Substitutions in an antibody Fv modelled against a phage head completion protein

The target was a phage head completion protein from Eubacteriales, or possibly one domain of it: MYIINPGEFKHRFELQELKIGIDVDNIPTKQLTTILMAKCRVRNNVASNKELDNGERTAITKIITARYPKHLVDFDVEDANRYKVLYNNKTYEVISMSNIREENKYLQINIGVTE

The starting Fv, with its heavy and light chains each numbered sequentially, was: VH: EVQLVESGGGLIQPGGSLRLSCVVSGFTISNQFMSWIRQAPGKGLEWVSVIFTVGDAFYADSVKGRFTISRDSSQNTLYLQMNSLRAEDTAVYYCARLRFYFDAWGQGTLVTVSS VL: DIQMTQSPSPLSASVGDRVTITCQASQDIGDDLNWYQQKPGKAPKLLIHDASSLQAGVPSRFSGSGSGTDFTFTISSLQPEDIATYYCQQFDWEQTTFGGGTKVEIK

Here is the predicted structure of the unmutated complex.
């Protein structure tokens, strides 16, 4: 049985979304905007290559486990393309997410880079 | 250089309303979680409210329904609208940036609620 | 809501003394606990984050330890400039809670 121990959540990450903002010249622009700051467990993953529809290749390099963000009103676990992860000052693509066991308690986030 | 400057404090009667402002420089508030913390004279720190990058807001139970946190991203300014003020709302009000902890604070503005 | 109980308050000590302040959470908060210093008439200043990590520029005489519900803040050798009130703070991005504070005085 898989048991999640939140005491292992020692790493910081930010969940980000591309949203309309206003830059220094008051011009509306899309900006990566942090929507959640949380602690997580991070596991390295054996890289696997996934080719996107546009010919890009994306590999899962890290697996994040965190508390499910049930207080975020507009969060959609099924829509990975809305999000990115900032971890150790590097922005990662969100490849997929899952609500672990559909319990609304823990979230798994598979992240990687596009080659 | 990061600076946060609060203003709008003063003397107000019970039941009155007041709006506090916090002008921020050195970072863009639309990309940050921003918070109000208050301190009654001779007392400890009490968290009041937080606003997310997309305008979701959370409040301490003691102010819920009476206070509203908001911002104007074009002016890089955080606000606290305080309605139905009570004597126990008398405090110095600080604005602060929340990055897993409060890493930048203003110097505060005094609100006195007294007949 | 999580309640934070901080002790002692107040505390008097001599220069050079080891000073210990404790903070207890009403439930397990892992290491999501921070310590702040507030000098009279000034805004609070972060000293320690995540229970034990010193903020940049903070003297090494300050330290923190603990996890779960019991946390300790220590000044290894009290200096005159350490006269202040010290607060623990539980981090939760939806709602956060401060301890009641410990005023440290030189006797």
């Amino acid at each position: 049985m898989y048991i999640i121990n939140p005491g292992e959540f020692k790493h910081r990450f930010e969940l980000q979304e591309l949203k309309i903002g206003i830059d220094v010249d008051n011009i509306p622009t899309k900006q990566l905007t942090t929507i959640l700051m949380a602690k997580c467990r991070v596991r390295n993953n054996v890289a696997s290559n996934k080719e996107l529809d546009n010919g890009e290749r994306t590999a899962i390099t890290k697996i994040i486990t965190a508390r499910y963000p049930k207080h975020l009103v507009d969060f959609d676990v099924e829509d990975a393309n809305r999000y990115k992860v900032l971890y150790n000052n590097k922005t990662y693509e969100v490849i997929s997410m899952s609500n672990i066991r559909e319990e609304n308690k823990y979230l798994q986030i598979n992240i990687g880079v596009t080659e | 250089e990061v600076q946060l400057v609060e203003s709008g404090g003063g003397l107000i009667q019970p039941g009155g309303s007041l709006r506090l402002s916090c002008v921020v420089s050195g970072f863009t508030i639309s990309n940050q979680f921003m918070s109000w913390i208050r301190q009654a004279p001779g007392k400890g720190l009490e968290w009041v409210s937080v606003i997310f990058t997309v305008g979701d807001a959370f409040y301490a139970d003691s102010v819920k329904g009476r206070f509203t946190i908001s911002r104007d991203s074009s002016q890089n300014t955080l606000y606290l609208q305080m309605n139905s003020l009570r004597a126990e709302d008398t405090a110095v009000y600080y604005c602060a940036r929340l990055r897993f902890y409060f890493d930048a604070w203003g110097q505060g503005t005094l609100v006195t609620v007294s007949s | 809501d999580i309640q934070m109980t901080q002790s002692p308050s107040p505390l008097s000590a001599s220069v050079g003394d080891r000073v210990t302040i404790t903070c207890q959470a009403s439930q397990d908060i892992g290491d999501d606990l921070n310590w702040y210093q507030q000098k009279p008439g000034k805004a609070p200043k972060l000293l320690i984050h995540d229970a034990s990590s010193l903020q940049a520029g903070v003297p090494s005489r300050f330290s923190g330890s603990g996890s779960g519900t019991d946390f300790t803040f220590t000044i290894s050798s009290l200096q005159p400039e350490d006269i202040a009130t010290y607060y623990c703070q539980q981090f939760d991005w939806e709602q956060t809670t401060f301890g009641g504070g410990t005023k440290v005085e030189i006797k």

Nothing was tested at the bench, and all structures and effects on binding described here are model predictions.

Step 1 combined heavy F100T with light D50Q. Heavy F100, in CDR-H3, had packed against target R12, M37 and A38, while light D50, in CDR-L2, had formed salt bridges with target R12 and K39. The variant ranked worse than the starting design and could not be placed on the target with confidence. It gave up both a broad nonpolar surface and a charge matched to basic neighbours, and either loss could have been responsible.

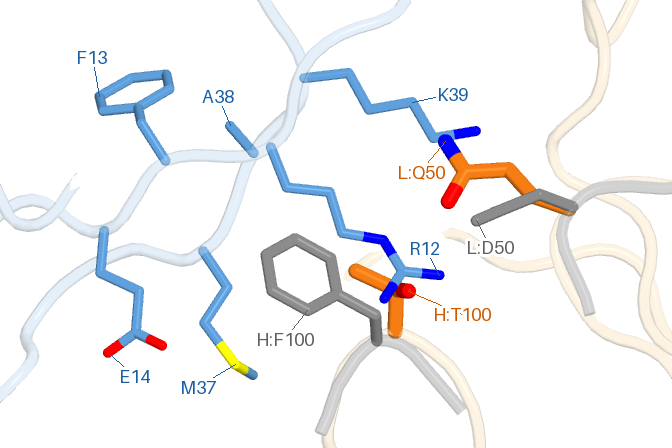
Heavy F100T and light D50Q overlaid on the earlier pose near target R12, M37, A38 and K39, with old side chains gray, new ones orange and target residues blue. Dashes in these pictures mark polar contacts in a single prediction; the text goes by what most predictions agree on, which may be fewer bonds.

Step 2 put serine in place of the same phenylalanine, heavy F100S, alongside heavy D56G in CDR-H2, where the aspartate had only grazed target V73. This pair came out behind in the prediction. No reliable binding mode emerged. Serine is probably too small and polar to cover target M37 and A38, although glycine may also have loosened CDR-H2.

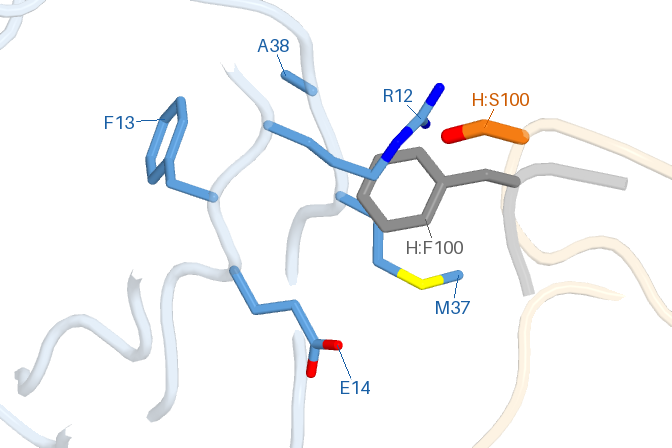
Heavy F100S with target R12, M37 and A38.

In step 3, heavy F100G removed the ring lying on target R12, M37 and A38, and light E94K reversed the charge of a CDR-L3 residue that had packed on target H71 and hydrogen-bonded to it. The result ranked worse, with an uncertain pose. Glycine offers no side chain for packing, and lysine cannot accept a hydrogen bond as glutamate does, so both contact sites may have suffered.

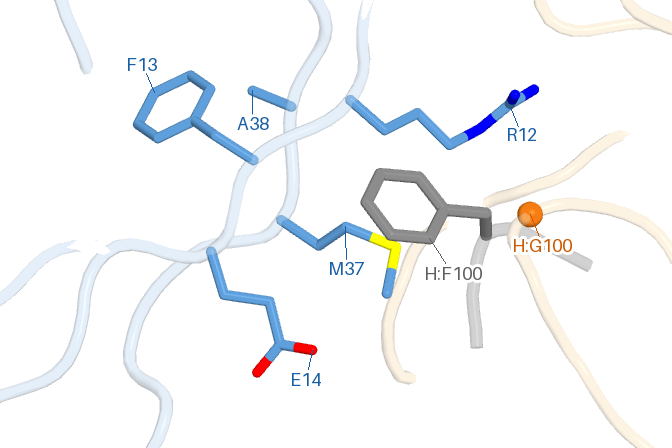
Heavy F100G with target R12, M37 and A38.

Step 4 paired heavy L98N with light D32E. The CDR-H3 leucine had made marginal contact with target M37, and the CDR-L1 aspartate had rested against target K39 in a salt bridge. The prediction put the variant behind and left its placement unresolved. As glutamate preserves the charge, plausible causes were its extra length or the arrival of a polar amide beside the target methionine.

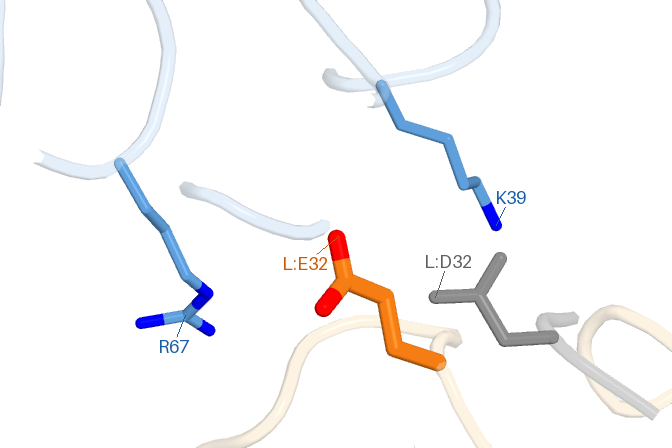
Light D32E with target K39 and R67.

Step 5 introduced heavy F100K and light D50N, at the positions that had packed on target R12, M37 and A38 and paired with target R12 and K39, respectively. It ranked worse, and no dependable pose was found. Adding a positive charge while removing a negative one would be expected to suit this basic patch poorly.

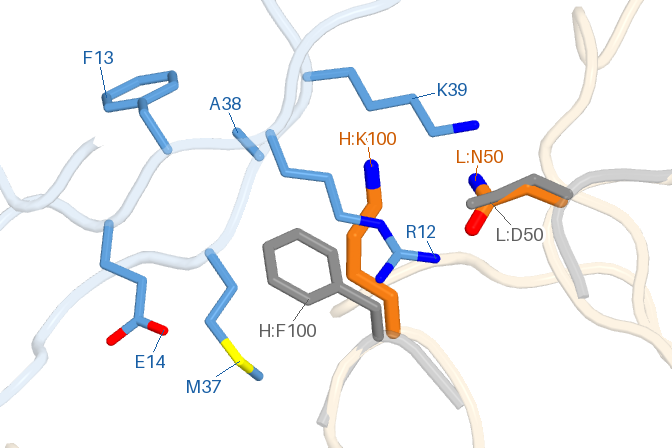
Heavy F100K and light D50N overlaid on the earlier pose near target R12, M37 and K39.

Step 6 placed tyrosines at two positions bordering target M37, through heavy L98Y and heavy F100Y. The leucine had scarcely reached that residue, whereas the phenylalanine had packed on it. The design came out behind in the prediction, without a settled pose. An aromatic ring at heavy 100 was therefore not enough in this pairing; the added hydroxyl or the bulk at heavy 98 may have crowded the loop.

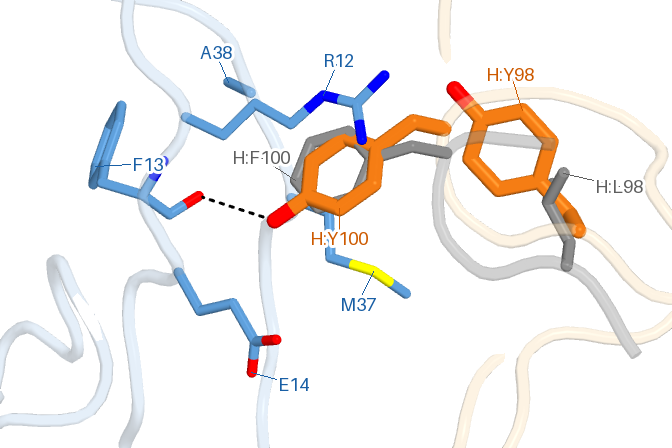
Heavy F100Y and L98Y with target R12, E14, M37 and A38.

For step 7, heavy R99V replaced the CDR-H3 arginine that had formed a salt bridge with target E14, and light H49Y replaced a framework histidine hydrogen-bonded to target R12. The ranking was worse and the complex poorly defined. Valine cannot pair with a glutamate, which offered one likely explanation, but the larger tyrosine could have contributed.

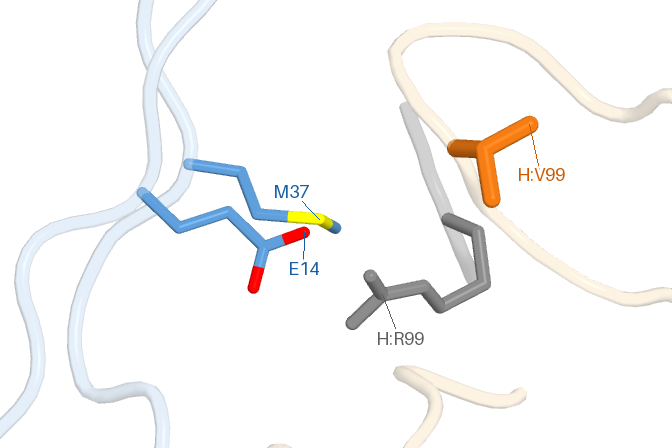
Heavy R99V with target E14 and M37.

Step 8 joined heavy N31F to heavy L98N. The original CDR-H1 asparagine had brushed target Q31, L32 and T33, and the leucine had brushed target M37. This variant fell behind in the prediction and yielded no trustworthy pose. Such faint contacts explained little, though the result shared with step 4 suggested that heavy 98 might need a nonpolar residue.

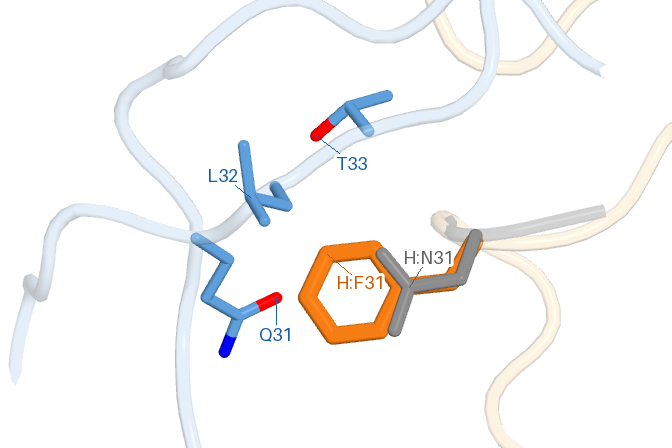
Heavy N31F overlaid on the earlier pose beside target Q31, L32 and T33.

Step 9 tested heavy T53R with heavy L98I. The CDR-H2 threonine had packed on target T33 and T34 and hydrogen-bonded to the T34 backbone, while the leucine lay at the edge of target M37. The variant ranked about level with the starting design, which remained the running best. In a shifted pose, heavy R53 packed on target K19, T33 and I35, heavy I98 still just reached M37, and light D28 gained a backbone hydrogen bond with target R67. The gains may have been offset by the lost bond to T34 and by the arginine's proximity to the like charge of K19.

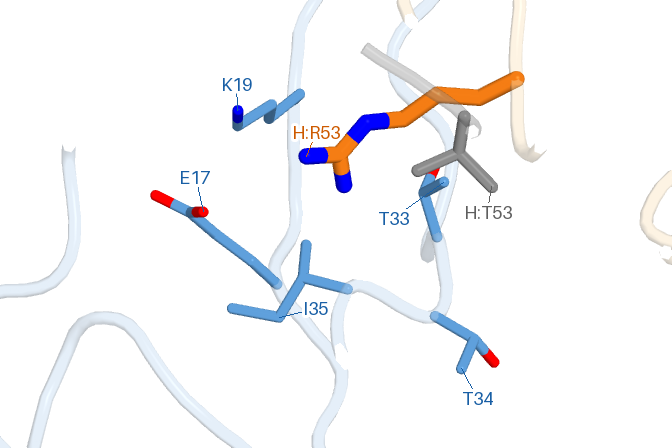
Heavy T53R with target K19, T33, T34 and I35.

In step 10, heavy S30Y enlarged a CDR-H1 residue that had barely met target T33, and heavy F100K replaced the ring against target R12, M37 and A38. The pair ranked worse, and its position on the target was uncertain. As in step 5, lysine may have been repelled by R12 while covering the nonpolar residues poorly.

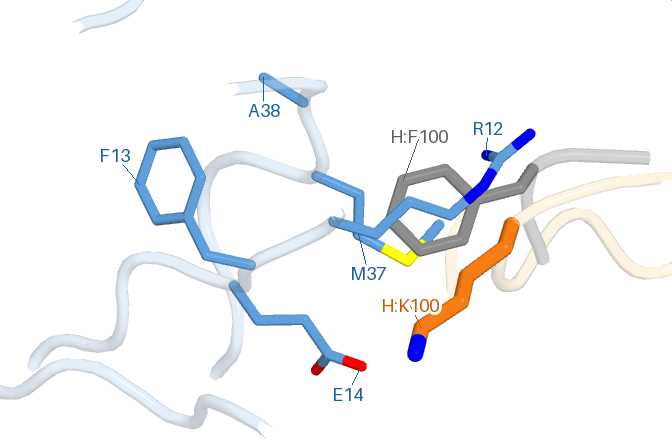
Heavy F100K with target R12, M37 and A38.

Step 11 brought together heavy V54R and light W93E. The CDR-H2 valine had packed on target K19 and I35, and the CDR-L3 tryptophan on target L36, H71 and L72. The design came out far ahead in the prediction and became the running best, carrying both substitutions forward. Heavy R54 formed a salt bridge with target E17 and still packed on I35, despite lying near the positive target R82. Light E93 kept the packing on L36 and H71 and added a hydrogen bond to H71. Nearby, heavy D56 settled against target V73, and light E94 gained packing on target K70 and a hydrogen bond to the H71 backbone. Both new side chains seemed to add polar partners while retaining much of the old packing, but their shares of the gain could not be separated.

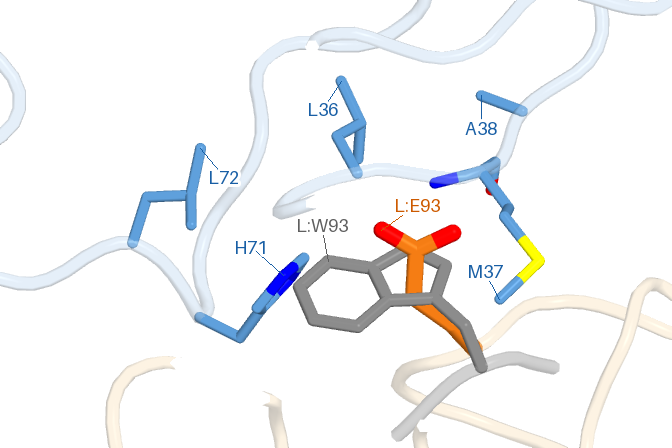
Light W93E with target L36, H71 and L72.

Step 12 added heavy D56Q and light Q95K to that design. The aspartate had packed on target V73, and the CDR-L3 glutamine had made no persistent target contact. The variant ranked better, and both substitutions passed into the new running best. Heavy Q56 hydrogen-bonded to the backbone of target H71, while light K95 likewise had no stable partner on the target. Heavy L98 now packed on target M37 and light E93 on target A38. However, E93 lost its hydrogen bond to H71, and heavy F33 and R99 lost packing on target L36 and M37, respectively. Glutamine is longer than aspartate and can donate a hydrogen bond, which may have helped, although an indirect effect of the lysine remained possible.

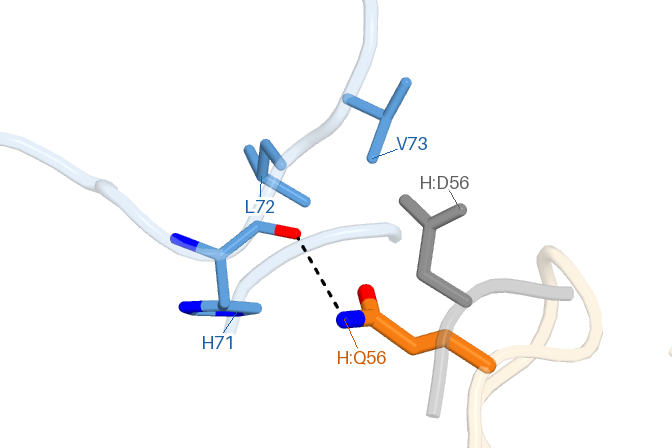
Heavy D56Q with target H71, L72 and V73.

Step 13 added a hydroxyl to each of two rings, through heavy F33Y in CDR-H1 and light F91Y in CDR-L3. Both phenylalanines had packed on target M37, and heavy F33 also on target I35. The prediction placed this design behind the running best. Heavy Y33 and light Y91 hydrogen-bonded to the backbones of I35 and M37, respectively, and light E93 gained bonds to the M37 backbone and to target H71. Yet packing was lost at both substituted positions, as well as between heavy F58 and H71, heavy L98 and M37, and light E93 and target A38. The added polar contacts apparently did not repay the disturbed nonpolar fit.

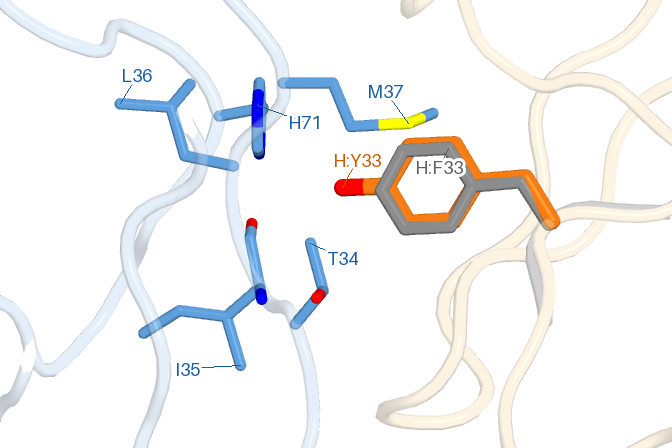
Heavy F33Y with target I35, L36 and M37.

In step 14, heavy L98M and heavy R99W changed adjacent residues that had packed on target M37 and formed a salt bridge with target E14, respectively. The variant ranked far worse, and no pose could be assigned with confidence. As in step 7, the partner of E14 had been removed, here for a bulky neutral ring, though the methionine could also have altered the loop.

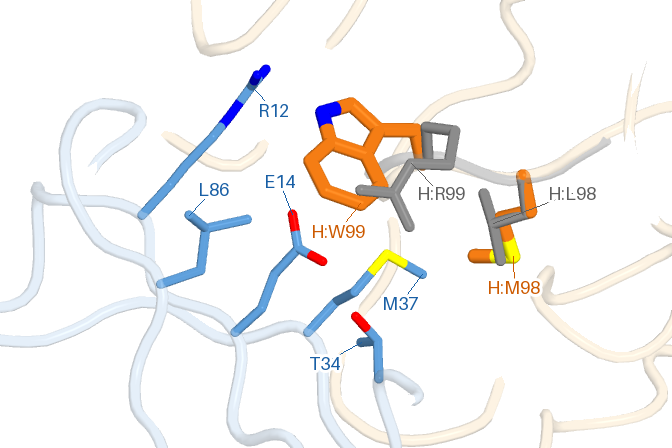
Heavy R99W and L98M overlaid on the earlier pose near target R12, E14 and M37.

Step 15 combined heavy F33L, at the residue covering target I35 and M37, with heavy L98P, at another packed on M37. It came out behind in the prediction. Heavy L33 kept M37 but no longer packed on I35, and heavy P98 only grazed M37. Heavy N31 gained a backbone-to-backbone hydrogen bond with target T34, and light E93 moved from target A38 to M37. The smaller side chains probably left the hydrophobic patch less well covered, and proline may have constrained CDR-H3.

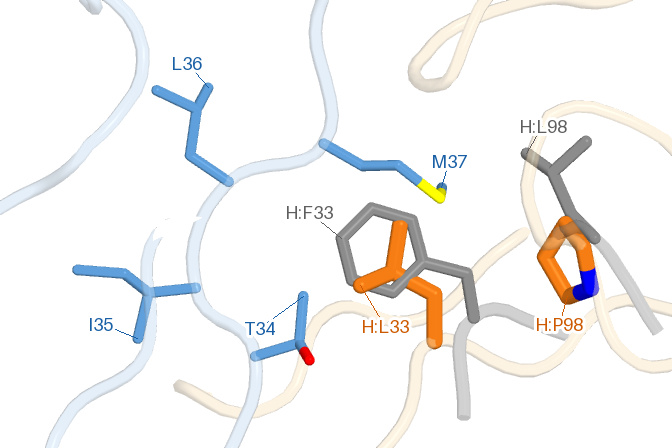
Heavy F33L and L98P with target I35, L36 and M37.

Step 16 comprised heavy F52Y in CDR-H2 and heavy Y101L in CDR-H3, whose original rings had packed on target H71 and R12, respectively. The ranking was worse than that of the running best. Heavy Y52 retained its packing and added a hydrogen bond to H71, and heavy Q56 gained packing and a backbone hydrogen bond at target V73. Heavy L101, however, hardly reached R12. Leucine offers an arginine neither an aromatic face nor an opposite charge, so this loss may have outweighed the gains.

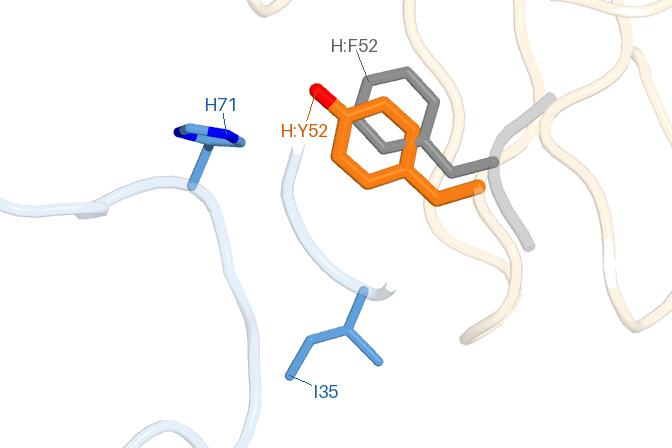
Heavy F52Y with target I35 and H71.

Step 17 paired heavy F33Y with heavy T53Y. The phenylalanine had lain on target I35 and M37, and the threonine had packed on target T33 and hydrogen-bonded to the target T34 backbone. This design finished far behind in the prediction. Heavy Y33 packed on M37 and bonded to its backbone, while heavy Y53 lay across target T34, I35 and L36 without the threonine's hydrogen bond. Light E93 gained a bond to the target K39 backbone, but heavy R54 lost one to the target V73 backbone, and heavy L98 and F100 lost packing on target M37 and E14, respectively. The extra bulk seemed to have displaced the binder along the target strand.

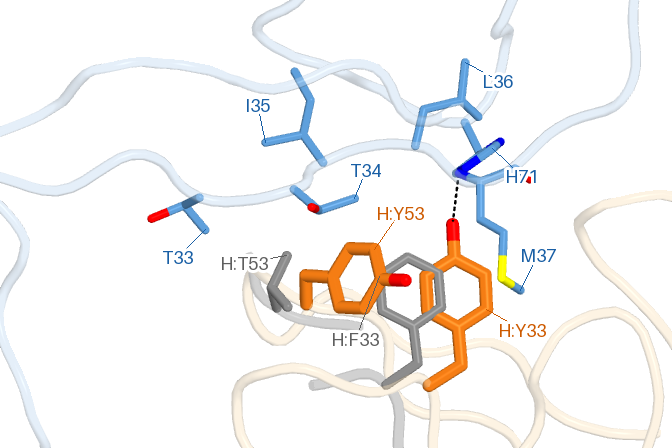
Heavy T53Y and F33Y with target T33, T34, I35, L36 and M37.

Step 18 introduced heavy Y101E and light E94T, where the tyrosine had packed on target R12 and the glutamate on target H71. The variant ranked better and became the running best with both substitutions. Heavy E101 formed a salt bridge with R12, and light T94 maintained the packing on H71, although light D32 lost its salt bridge with target K39. Together with step 16, this suggested that heavy 101 benefited from engaging R12, perhaps most through opposite charge, but neither substitution was tested alone.

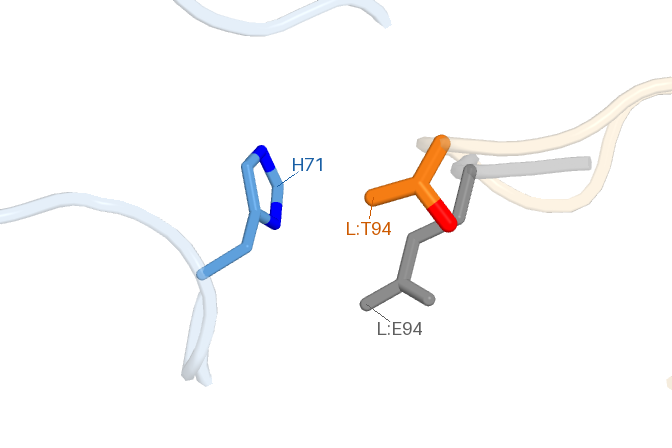
Light E94T with target H71.

The best design overall carried heavy V54R, D56Q and Y101E and light W93E, E94T and Q95K. It ranked far better than the start and had a confidently predicted interface. Its sequence was: VH: EVQLVESGGGLIQPGGSLRLSCVVSGFTISNQFMSWIRQAPGKGLEWVSVIFTRGQAFYADSVKGRFTISRDSSQNTLYLQMNSLRAEDTAVYYCARLRFEFDAWGQGTLVTVSS VL: DIQMTQSPSPLSASVGDRVTITCQASQDIGDDLNWYQQKPGKAPKLLIHDASSLQAGVPSRFSGSGSGTDFTFTISSLQPEDIATYYCQQFDETKTTFGGGTKVEIK

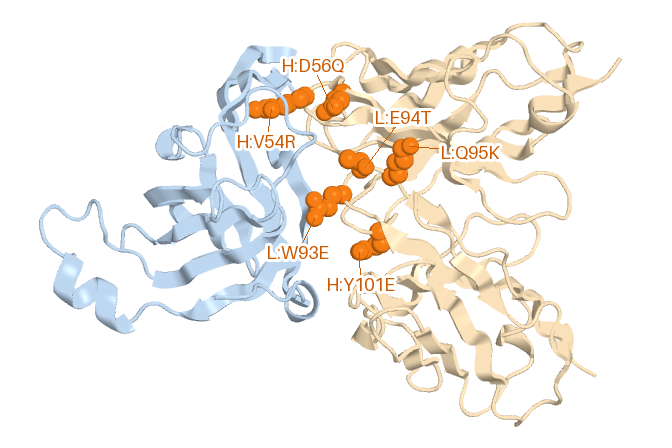
The final complex, with the target pale blue, the binder pale orange and side chains differing from the start as orange spheres.

Although every substitution was made as part of a pair, the predictions overall favored a nonpolar centre over target I35, M37 and A38, supplied by heavy F33, L98 and F100 and light F91. Around it they favored complementary charges: arginines at heavy 54 and 99 for target E17 and E14, and acidic residues at heavy 101 and light 31 and 50 for target R12 and K39. The preferred design also had a small hydrogen-bonding threonine at heavy 53 beside the target T34 backbone, and glutamate rather than tryptophan at light 93. It enclosed target H71 with heavy F52 and F58 and light T94, with heavy Q56 bonding to the H71 backbone. The predictions disfavored variants that replaced heavy F33, R99 or F100, neutralized light D50, or put asparagine at heavy 98, and extra hydrogen bonds did not appear to make up for lost packing around target M37.